# Substitutions in a minibinder against a spore germination protein

The target is a spore germination protein from *Ilumatobacter* sp.

Target sequence: MKVYFLRDERLAISHRMVAAPAVLRGALDALFAGPTDVEAAAGLHTQIPDGTELRSVNLVDGTATIDVTSELERGGGSMSMLARLSEIVFTATQFDNVDEVVFWLDGEPVQFFGGEGIVLDEPWARIDVDRDFTGDILIDSPVPGSTVTSPFVVTGEGDVFEGDFPLEITRDGERLGELINVFAGAYGDWRSFEVSVTVDAPPGPIELVALSGQGCTPDVEPNCKLYETIVPLVLAD

Starting binder: SEEEEKEVEKEIDELLDKLEELGVKLKRVHPAVYHLYETVFKELSLKDKKRIRRVLARYVEKEEEKKEEEEKK

Backbone model:
Amino acid sequence: MKVYFLRDERLAISHRMVAAPAVLRGALDALFAGPTDVEAAAGLHTQIPDGTELRSVNLVDGTATIDVTSELERGGGSMSMLARLSEIVFTATQFDNVDEVVFWLDGEPVQFFGGEGIVLDEPWARIDVDRDFTGDILIDSPVPGSTVTSPFVVTGEGDVFEGDFPLEITRDGERLGELINVFAGAYGDWRSFEVSVTVDAPPGPIELVALSGQGCTPDVEPNCKLYETIVPLVLAD
Amino acid sequence: SEEEEKEVEKEIDELLDKLEELGVKLKRVHPAVYHLYETVFKELSLKDKKRIRRVLARYVEKEEEKKEEEEKK
Repeated sequence: MKVYFLRDERLAISHRMVAAPAVLRGALDALFAGPTDVEAAAGLHTQIPDGTELRSVNLVDGTATIDVTSELERGGGSMSMLARLSEIVFTATQFDNVDEVVFWLDGEPVQFFGGEGIVLDEPWARIDVDRDFTGDILIDSPVPGSTVTSPFVVTGEGDVFEGDFPLEITRDGERLGELINVFAGAYGDWRSFEVSVTVDAPPGPIELVALSGQGCTPDVEPNCKLYETIVPLVLAD
Repeated sequence: SEEEEKEVEKEIDELLDKLEELGVKLKRVHPAVYHLYETVFKELSLKDKKRIRRVLARYVEKEEEKKEEEEKK
């Protein structure tokens, strides 16, 4: 099962073993437990406050009502508040039968999260999550800093314009080999991808680059960085 | 209601105009919402139109805050 933590300022996927049949509850329990020491050493963190606990989860007609202790709204600014909601929404909606999330705190529906801040009186789906936290493409594997050998498998999720995106390998700003066209989701419907990548180059640093929204001009476009997902890797023999 | 739906649609148009005034290209910042608006908007439920309005409003607010921070410098 996936758990969506943060790496730097973006959602990052981690994996946990969760016993059937309560996989939604189990994924949320794992999220609220926070990153393990290994995950934290790999740069994963959470904006969910310590002590936050899942009180209950109830799934009806694709809507998961998630009742959480009031610690969830404790501390942090508006970006921290949005980030922790994003972790919850993506973790809950990974399942095909969960379309959206309703938040409750201590058994009461939430209208305003963080005092007079974020409006939560309507259910949230993935499309409600700010794209600053996700970009259009989340790379699951390989993780940043990994050592890879050719060929290696790239996995992730995407919600991209027209449903596909180019993936490339670069070194020192130059593309190695051909662009790989990868199919993912569109229209707010995130879908997983898995592709094999072959790199014919000497060992050393490389970058895995997923390109969404080509033609992005960073100097004039406010979210240009969200159109590229870059994973630094080390190529080995 | 039809009245509520027309009001939501009007508000969406106003928010889109505001994003354009702020120099924001919706296609680049939120391609999913852009695509829904351009292709299937009239077929969307009132619930889904309210979601689009909510998302657009947050982008307008975020971009207005960015401009205010830049003006302080």

Every structure and binding effect described here comes from computational prediction, not from measurement.

## Step 1: p.Leu36Ile

The starting binder is the first parent. Its Leu36, in helix 2, only grazes target Ile127 and Tyr187. With p.Leu36Ile, predicted binding stays about level, and the parent is kept. Ile36 and binder Val40 both settle against target Tyr187, apparently to little effect.

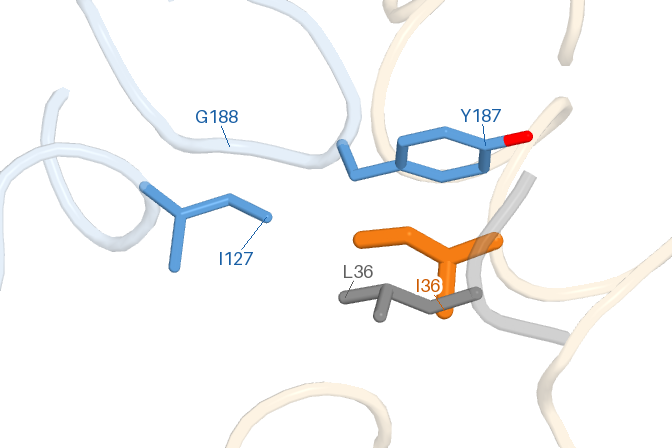
p.Leu36Ile near target Ile127, Tyr187 and Gly188, with the old side chain gray, the new one orange and target residues blue. Only one of the repeated predictions is pictured each time, with dashes for its possible hydrogen bonds; a bond that most other predictions lack is treated as absent in the text.

## Step 2: p.Lys27Arg and p.Arg51His

Binder Lys27, in a loop, rests on target Phe161. Arg51, in helix 3, forms salt bridges with target Glu100 and Asp128, hydrogen-bonds to the Pro123 backbone and lies against Ile127. The modelled interaction between the target and this variant suffers badly. No reliable binding arrangement emerges. Histidine, shorter and mostly neutral, probably cannot maintain the salt bridges, although either substitution could be responsible.

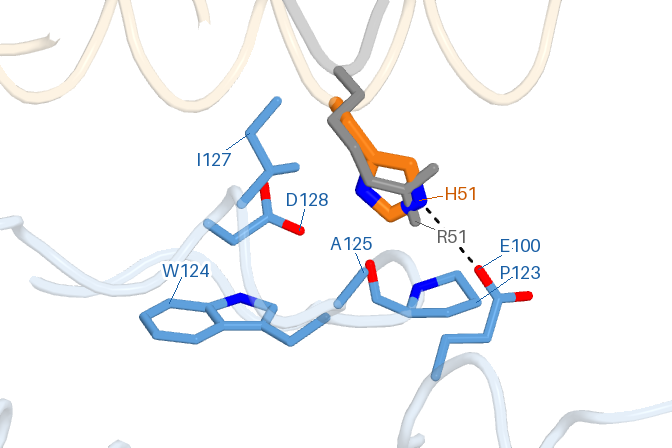
p.Arg51His beside target Glu100, Pro123, Ile127 and Asp128.

## Step 3: p.Ala32Arg

Binder Ala32, in helix 2, sits against target Tyr187. It seems that p.Ala32Arg, placed in the parent, is unfavorable to predicted binding. Arg32 reaches target Ile127 and Gly188, and the binder's loop gains contacts with target Pro222 and Asn223. However, binder Tyr34 and His35 lose their packing against target Phe161, as does His30 against target Arg131. The long side chain may shift the helix.

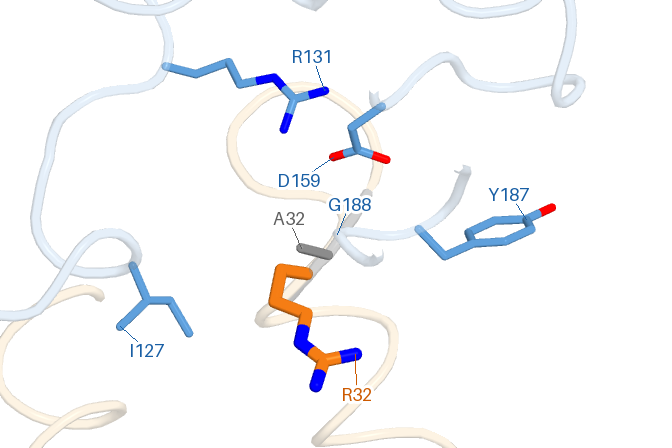
p.Ala32Arg among target Ile127, Tyr187 and Gly188.

## Step 4: p.Arg28Gly and p.Ala32Thr

Binder Arg28, in the loop, hydrogen-bonds to the target's Gly215 backbone and meets Tyr227 through packing and a backbone hydrogen bond. Binder Ala32 touches target Tyr187. Together, the substitutions are expected to make the binder inferior to the parent. Gly28 scarcely reaches Tyr227. Thr32 adds hydrogen bonds to target Arg131 and Asp159, but binder His30 stops packing against target Ile127. Either a floppier loop or crowding at position 32 could outweigh the new bonds.

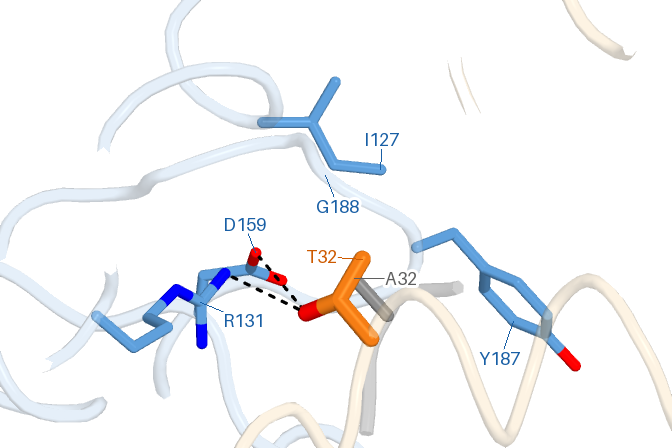
p.Ala32Thr with target Ile127, Arg131, Asp159 and Tyr187.

## Step 5: p.Ala32Tyr and p.Lys62Asn

Binder Ala32, beside target Tyr187, now changes along with Lys62, a helix 3 residue that pairs with target Asp130 and Asp132. In this mutant, computed binding is greatly diminished. The binder cannot be placed with confidence. A bulky ring and the loss of salt bridges are both plausible causes.

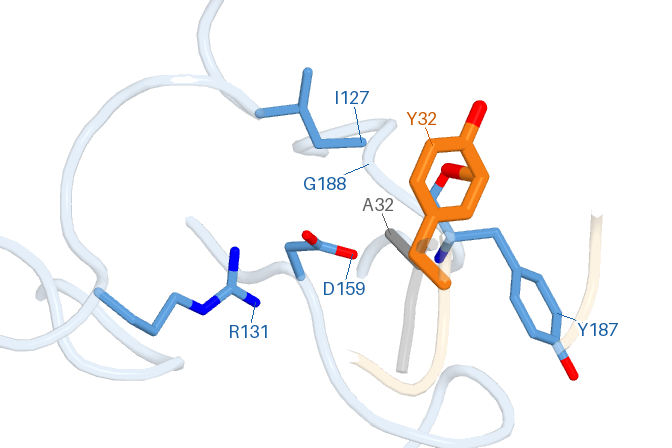
p.Ala32Tyr near target Ile127, Asp159 and Tyr187.

## Step 6: p.His30Asn

The binder's loop residue His30 hydrogen-bonds to the backbone of target Ile127 and nestles against Ile127 and Arg131. What happens to predicted binding with p.His30Asn is that it roughly stays put, so the parent stands. Asn30 only brushes those residues, suggesting that the histidine's contacts are dispensable.

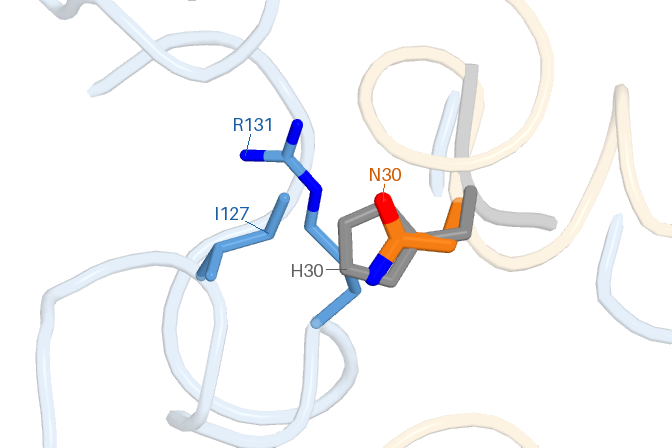
p.His30Asn beside target Ile127 and Arg131.

## Step 7: p.Ala32His

Here binder Ala32 trades the methyl group that touches target Tyr187 for an imidazole ring. The predicted interaction suffers severely. No dependable complex results. Since the substitution is made alone, it strengthens the inference that this position has little spare room, perhaps least of all for a rigid ring.

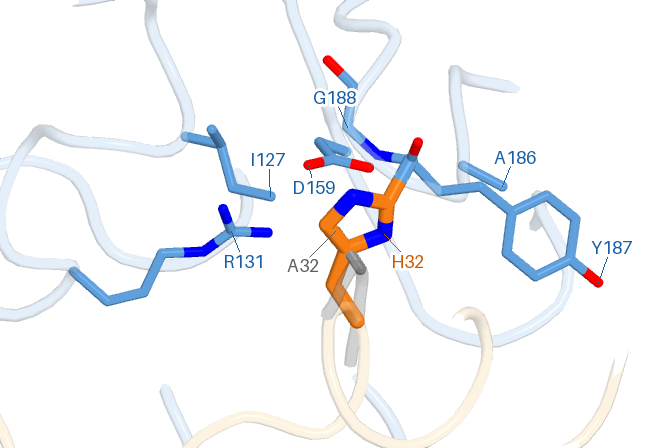
p.Ala32His among target Ile127, Asp159, Ala186 and Tyr187.

## Step 8: p.His35Tyr and p.Arg51Asn

Binder His35, in helix 2, lies against target Phe161 and Tyr187 and hydrogen-bonds to the latter. Arg51 bridges target Glu100 and Asp128. Placed in the parent, this pair seems highly unfavorable to modelled binding. The binder's position becomes uncertain. Losing the arginine's charge is again a suspect, though the larger ring at position 35 may contribute.

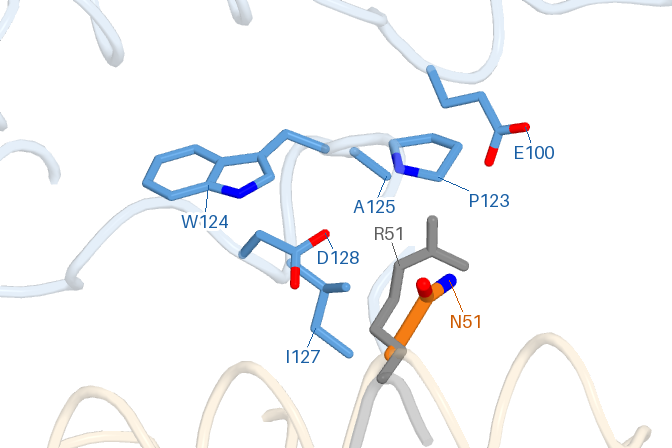
p.Arg51Asn near target Glu100, Pro123 and Asp128.

## Step 9: p.Tyr59His

Binder Tyr59, in helix 3, hydrogen-bonds to the backbone of target Arg131. In terms of predicted binding, p.Tyr59His leaves the binder about on par with the parent, and it is not adopted. His59 keeps only a glancing contact with target Asp130, so the lost bond probably matters little.

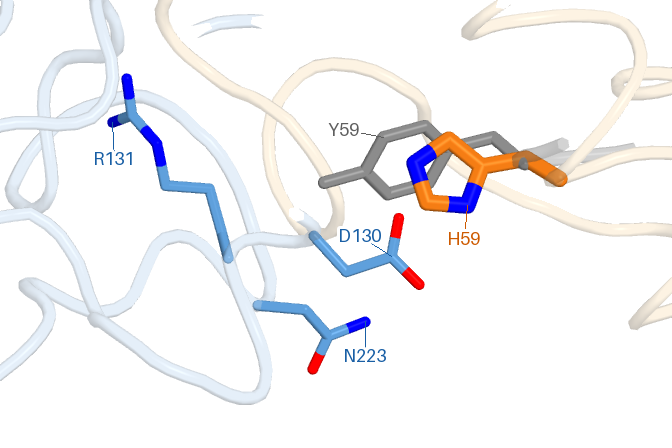
p.Tyr59His with target Asp130, Arg131 and Asn223.

## Step 10: p.His35Val and p.Arg58His

Binder His35 contacts target Phe161 and Tyr187. Arg58, in helix 3, leans on target Trp124 and holds Asp128 through a salt bridge and a hydrogen bond to its backbone. In the double mutant, predicted binding is enhanced, and this design becomes the parent.

Val35 still touches both aromatic rings, without the hydrogen bond, while His58 hydrogen-bonds to target Asp130. A compact nonpolar side chain plausibly suits the aromatic patch, but neither substitution can be credited separately.

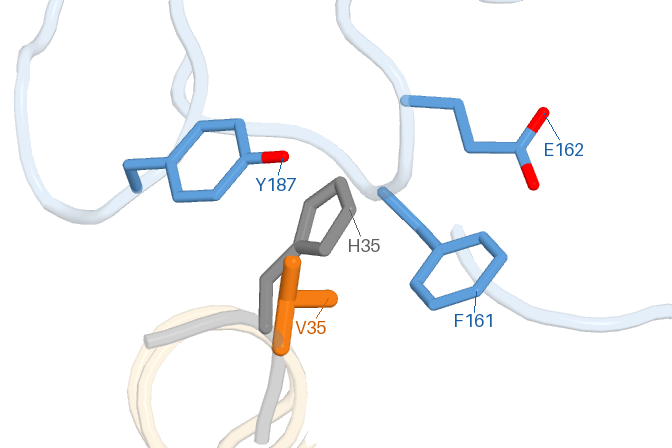
p.His35Val beside target Phe161, Glu162 and Tyr187.

## Step 11: p.Arg54Asn

In the new parent, Arg54 of helix 3 forms a salt bridge with target Asp128 and hydrogen-bonds to the backbones of Glu122 and Pro123. With p.Arg54Asn, computed binding goes down. Asn54 merely skims target Asp121 and Glu122, although binder Tyr59 gains contact with target Asp130. Neutral asparagine is probably too short to replace the arginine's links.

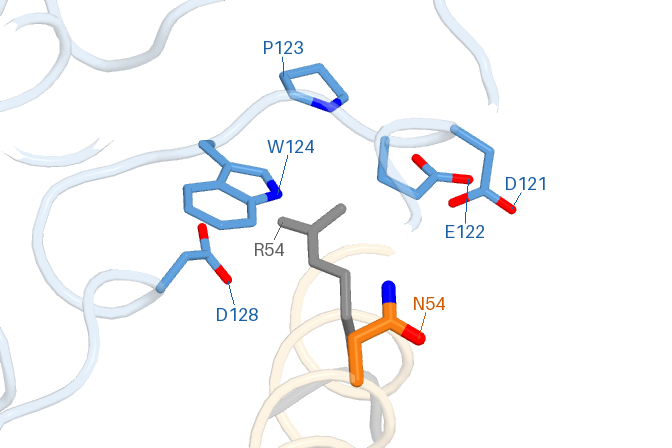
p.Arg54Asn near target Asp121, Glu122, Pro123 and Asp128.

## Step 12: p.His58Ile

Binder His58 hydrogen-bonds to target Asp130. The modelled interaction between the target and the p.His58Ile variant suffers heavily. No trustworthy placement is found. Unlike arginine or histidine, isoleucine has no side-chain hydrogen bond to offer the nearby aspartates, which may explain the loss.

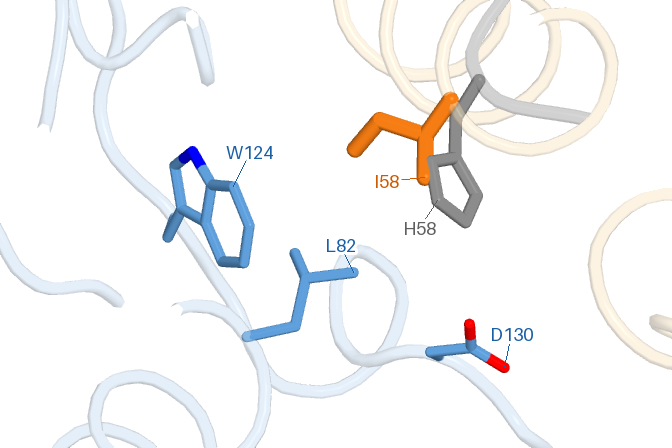
p.His58Ile with target Leu82, Trp124 and Asp130.

## Step 13: p.Leu36Asn and p.Arg51Ile

In this parent, Leu36 rests on target Tyr187, and Arg51 still pairs with target Glu100 and Asp128. These substitutions together seem very unfavorable to predicted binding. The binding geometry is left unresolved. A nonpolar side chain and a positive charge disappear at once, so the blame cannot be divided.

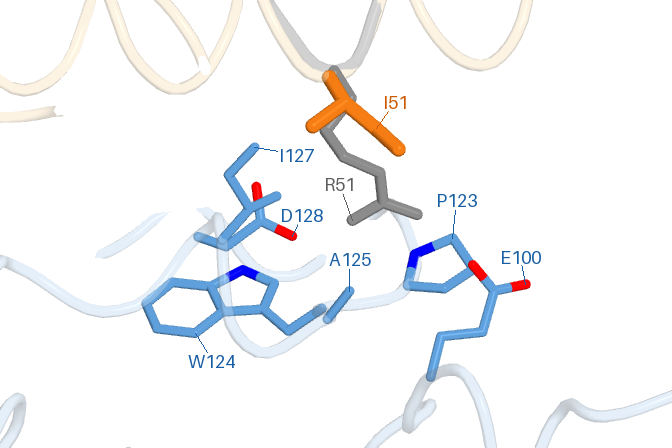
p.Arg51Ile, overlaid on the parent's pose, near target Glu100, Ile127 and Asp128.

## Step 14: p.His30Phe

Binder His30 still contacts target Ile127 and Arg131. In terms of binding, p.His30Phe is expected to make the binder far inferior to the parent. There is no convincing docked structure. Because the smaller, polar asparagine is tolerated in step 6, the trouble is probably phenylalanine's bulk or lack of polarity.

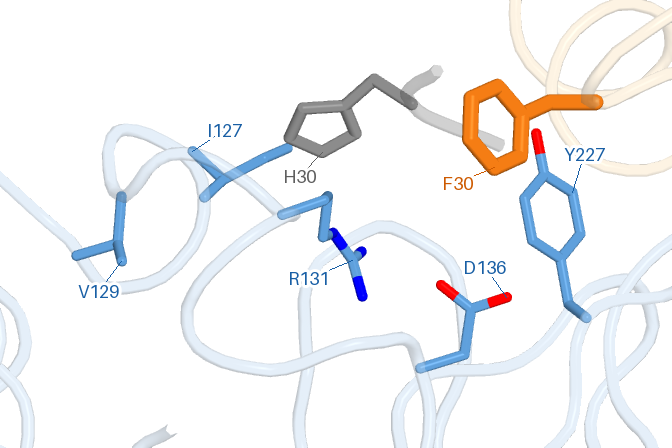
p.His30Phe, overlaid on the parent's pose, among target Ile127, Val129, Arg131 and Asp136.

## Step 15: p.Arg28Asn

The parent's Arg28 lies against target Tyr227 and hydrogen-bonds to it through the binder backbone. In the p.Arg28Asn mutant, predicted binding is enhanced, and the substitution is carried into a new parent.

Asn28 hydrogen-bonds to the backbone of target Pro222 and fits against Asn223 and Cys224. Binder Lys25 gains a backbone hydrogen bond to target Asn223, and binder Tyr59 meets target Asp130. The short amide may let the binder and target loops fit together more closely.

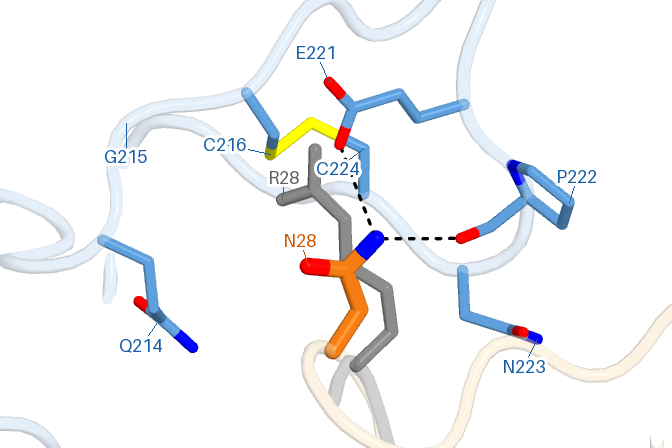
p.Arg28Asn beside target Pro222, Asn223 and Cys224.

## Step 16: p.Leu36Arg

Binder Leu36 remains against target Tyr187. With p.Leu36Arg, modelled binding goes down sharply. Arg36 keeps that contact and adds a hydrogen bond to the Tyr187 backbone. Elsewhere, binder Lys25 and Val29 lose contacts with target Asn223, and Lys27 with target Phe161. Accommodating the long, charged side chain may pull the binder's loop away.

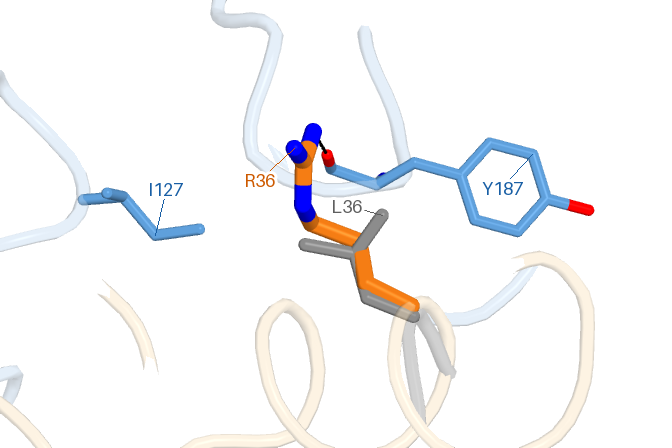
p.Leu36Arg near target Ile127 and Tyr187.

## Step 17: p.Val35Met and p.Arg54His

Binder Val35 touches target Phe161 and Tyr187, while Arg54 engages target Asp128 and the Pro123 backbone. The predicted interaction is essentially unaffected by the pair, so the parent is retained. Met35 contacts both rings, and His54 lies against target Trp124 and hydrogen-bonds to Asp128. Binder Arg51 gains packing with target Ala125, while Pro31 and Tyr59 lose theirs with target Asp136 and Asp130, respectively. Keeping a link to Asp128 may distinguish histidine from asparagine, though the two substitutions could also offset each other.

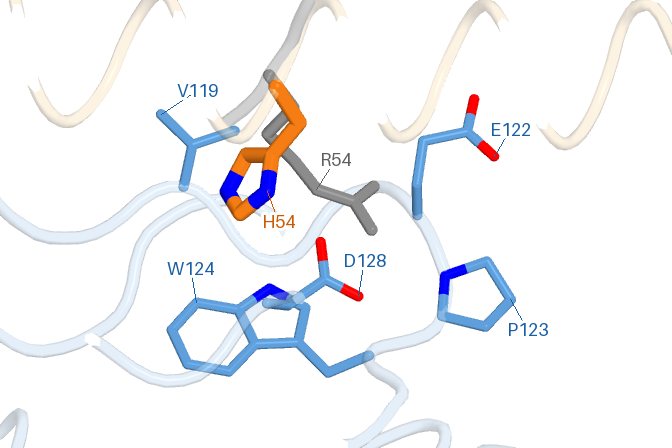
p.Arg54His with target Pro123, Trp124 and Asp128.

## The final design and what the target wants

The best design comes from step 15. It carries p.Arg28Asn, p.His35Val and p.Arg58His and is predicted to bind far better than the starting binder.

Final sequence: SEEEEKEVEKEIDELLDKLEELGVKLKNVHPAVYVLYETVFKELSLKDKKRIRRVLAHYVEKEEEKKEEEEKK

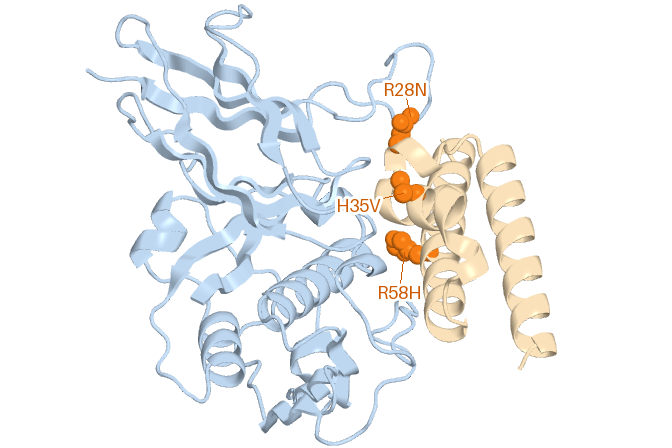
The whole final complex, with the target pale blue, the binder pale orange and the side chains that differ from the start as orange spheres.

Against the target's aromatic Phe161 and Tyr187, the predictions favor a largely nonpolar face on binder helix 2: Pro31, a small Ala32, Tyr34, Val35 and Leu36. Isoleucine is tolerated at 36, and methionine at 35 when paired with His54. In the preceding loop, they favor asparagine at 28, facing target Pro222 to Cys224, and a modest polar side chain, histidine or asparagine, at 30.

Against the target's acidic Glu100, Asp128, Asp130 and Asp132, they favor positive charges and hydrogen-bond donors along binder helix 3: Lys47, Arg51, Arg54, His58 and Lys62. The evidence is most direct for 54 and 58, since Arg51 and Lys62 change only alongside other residues and Lys47 is never varied.

The predictions argue against enlarging binder Ala32, replacing Arg51, or introducing phenylalanine at 30, arginine at 36, asparagine at 54 or isoleucine at 58. They also give little reason to pursue a new hydrogen bond at the cost of contacts elsewhere in the interface.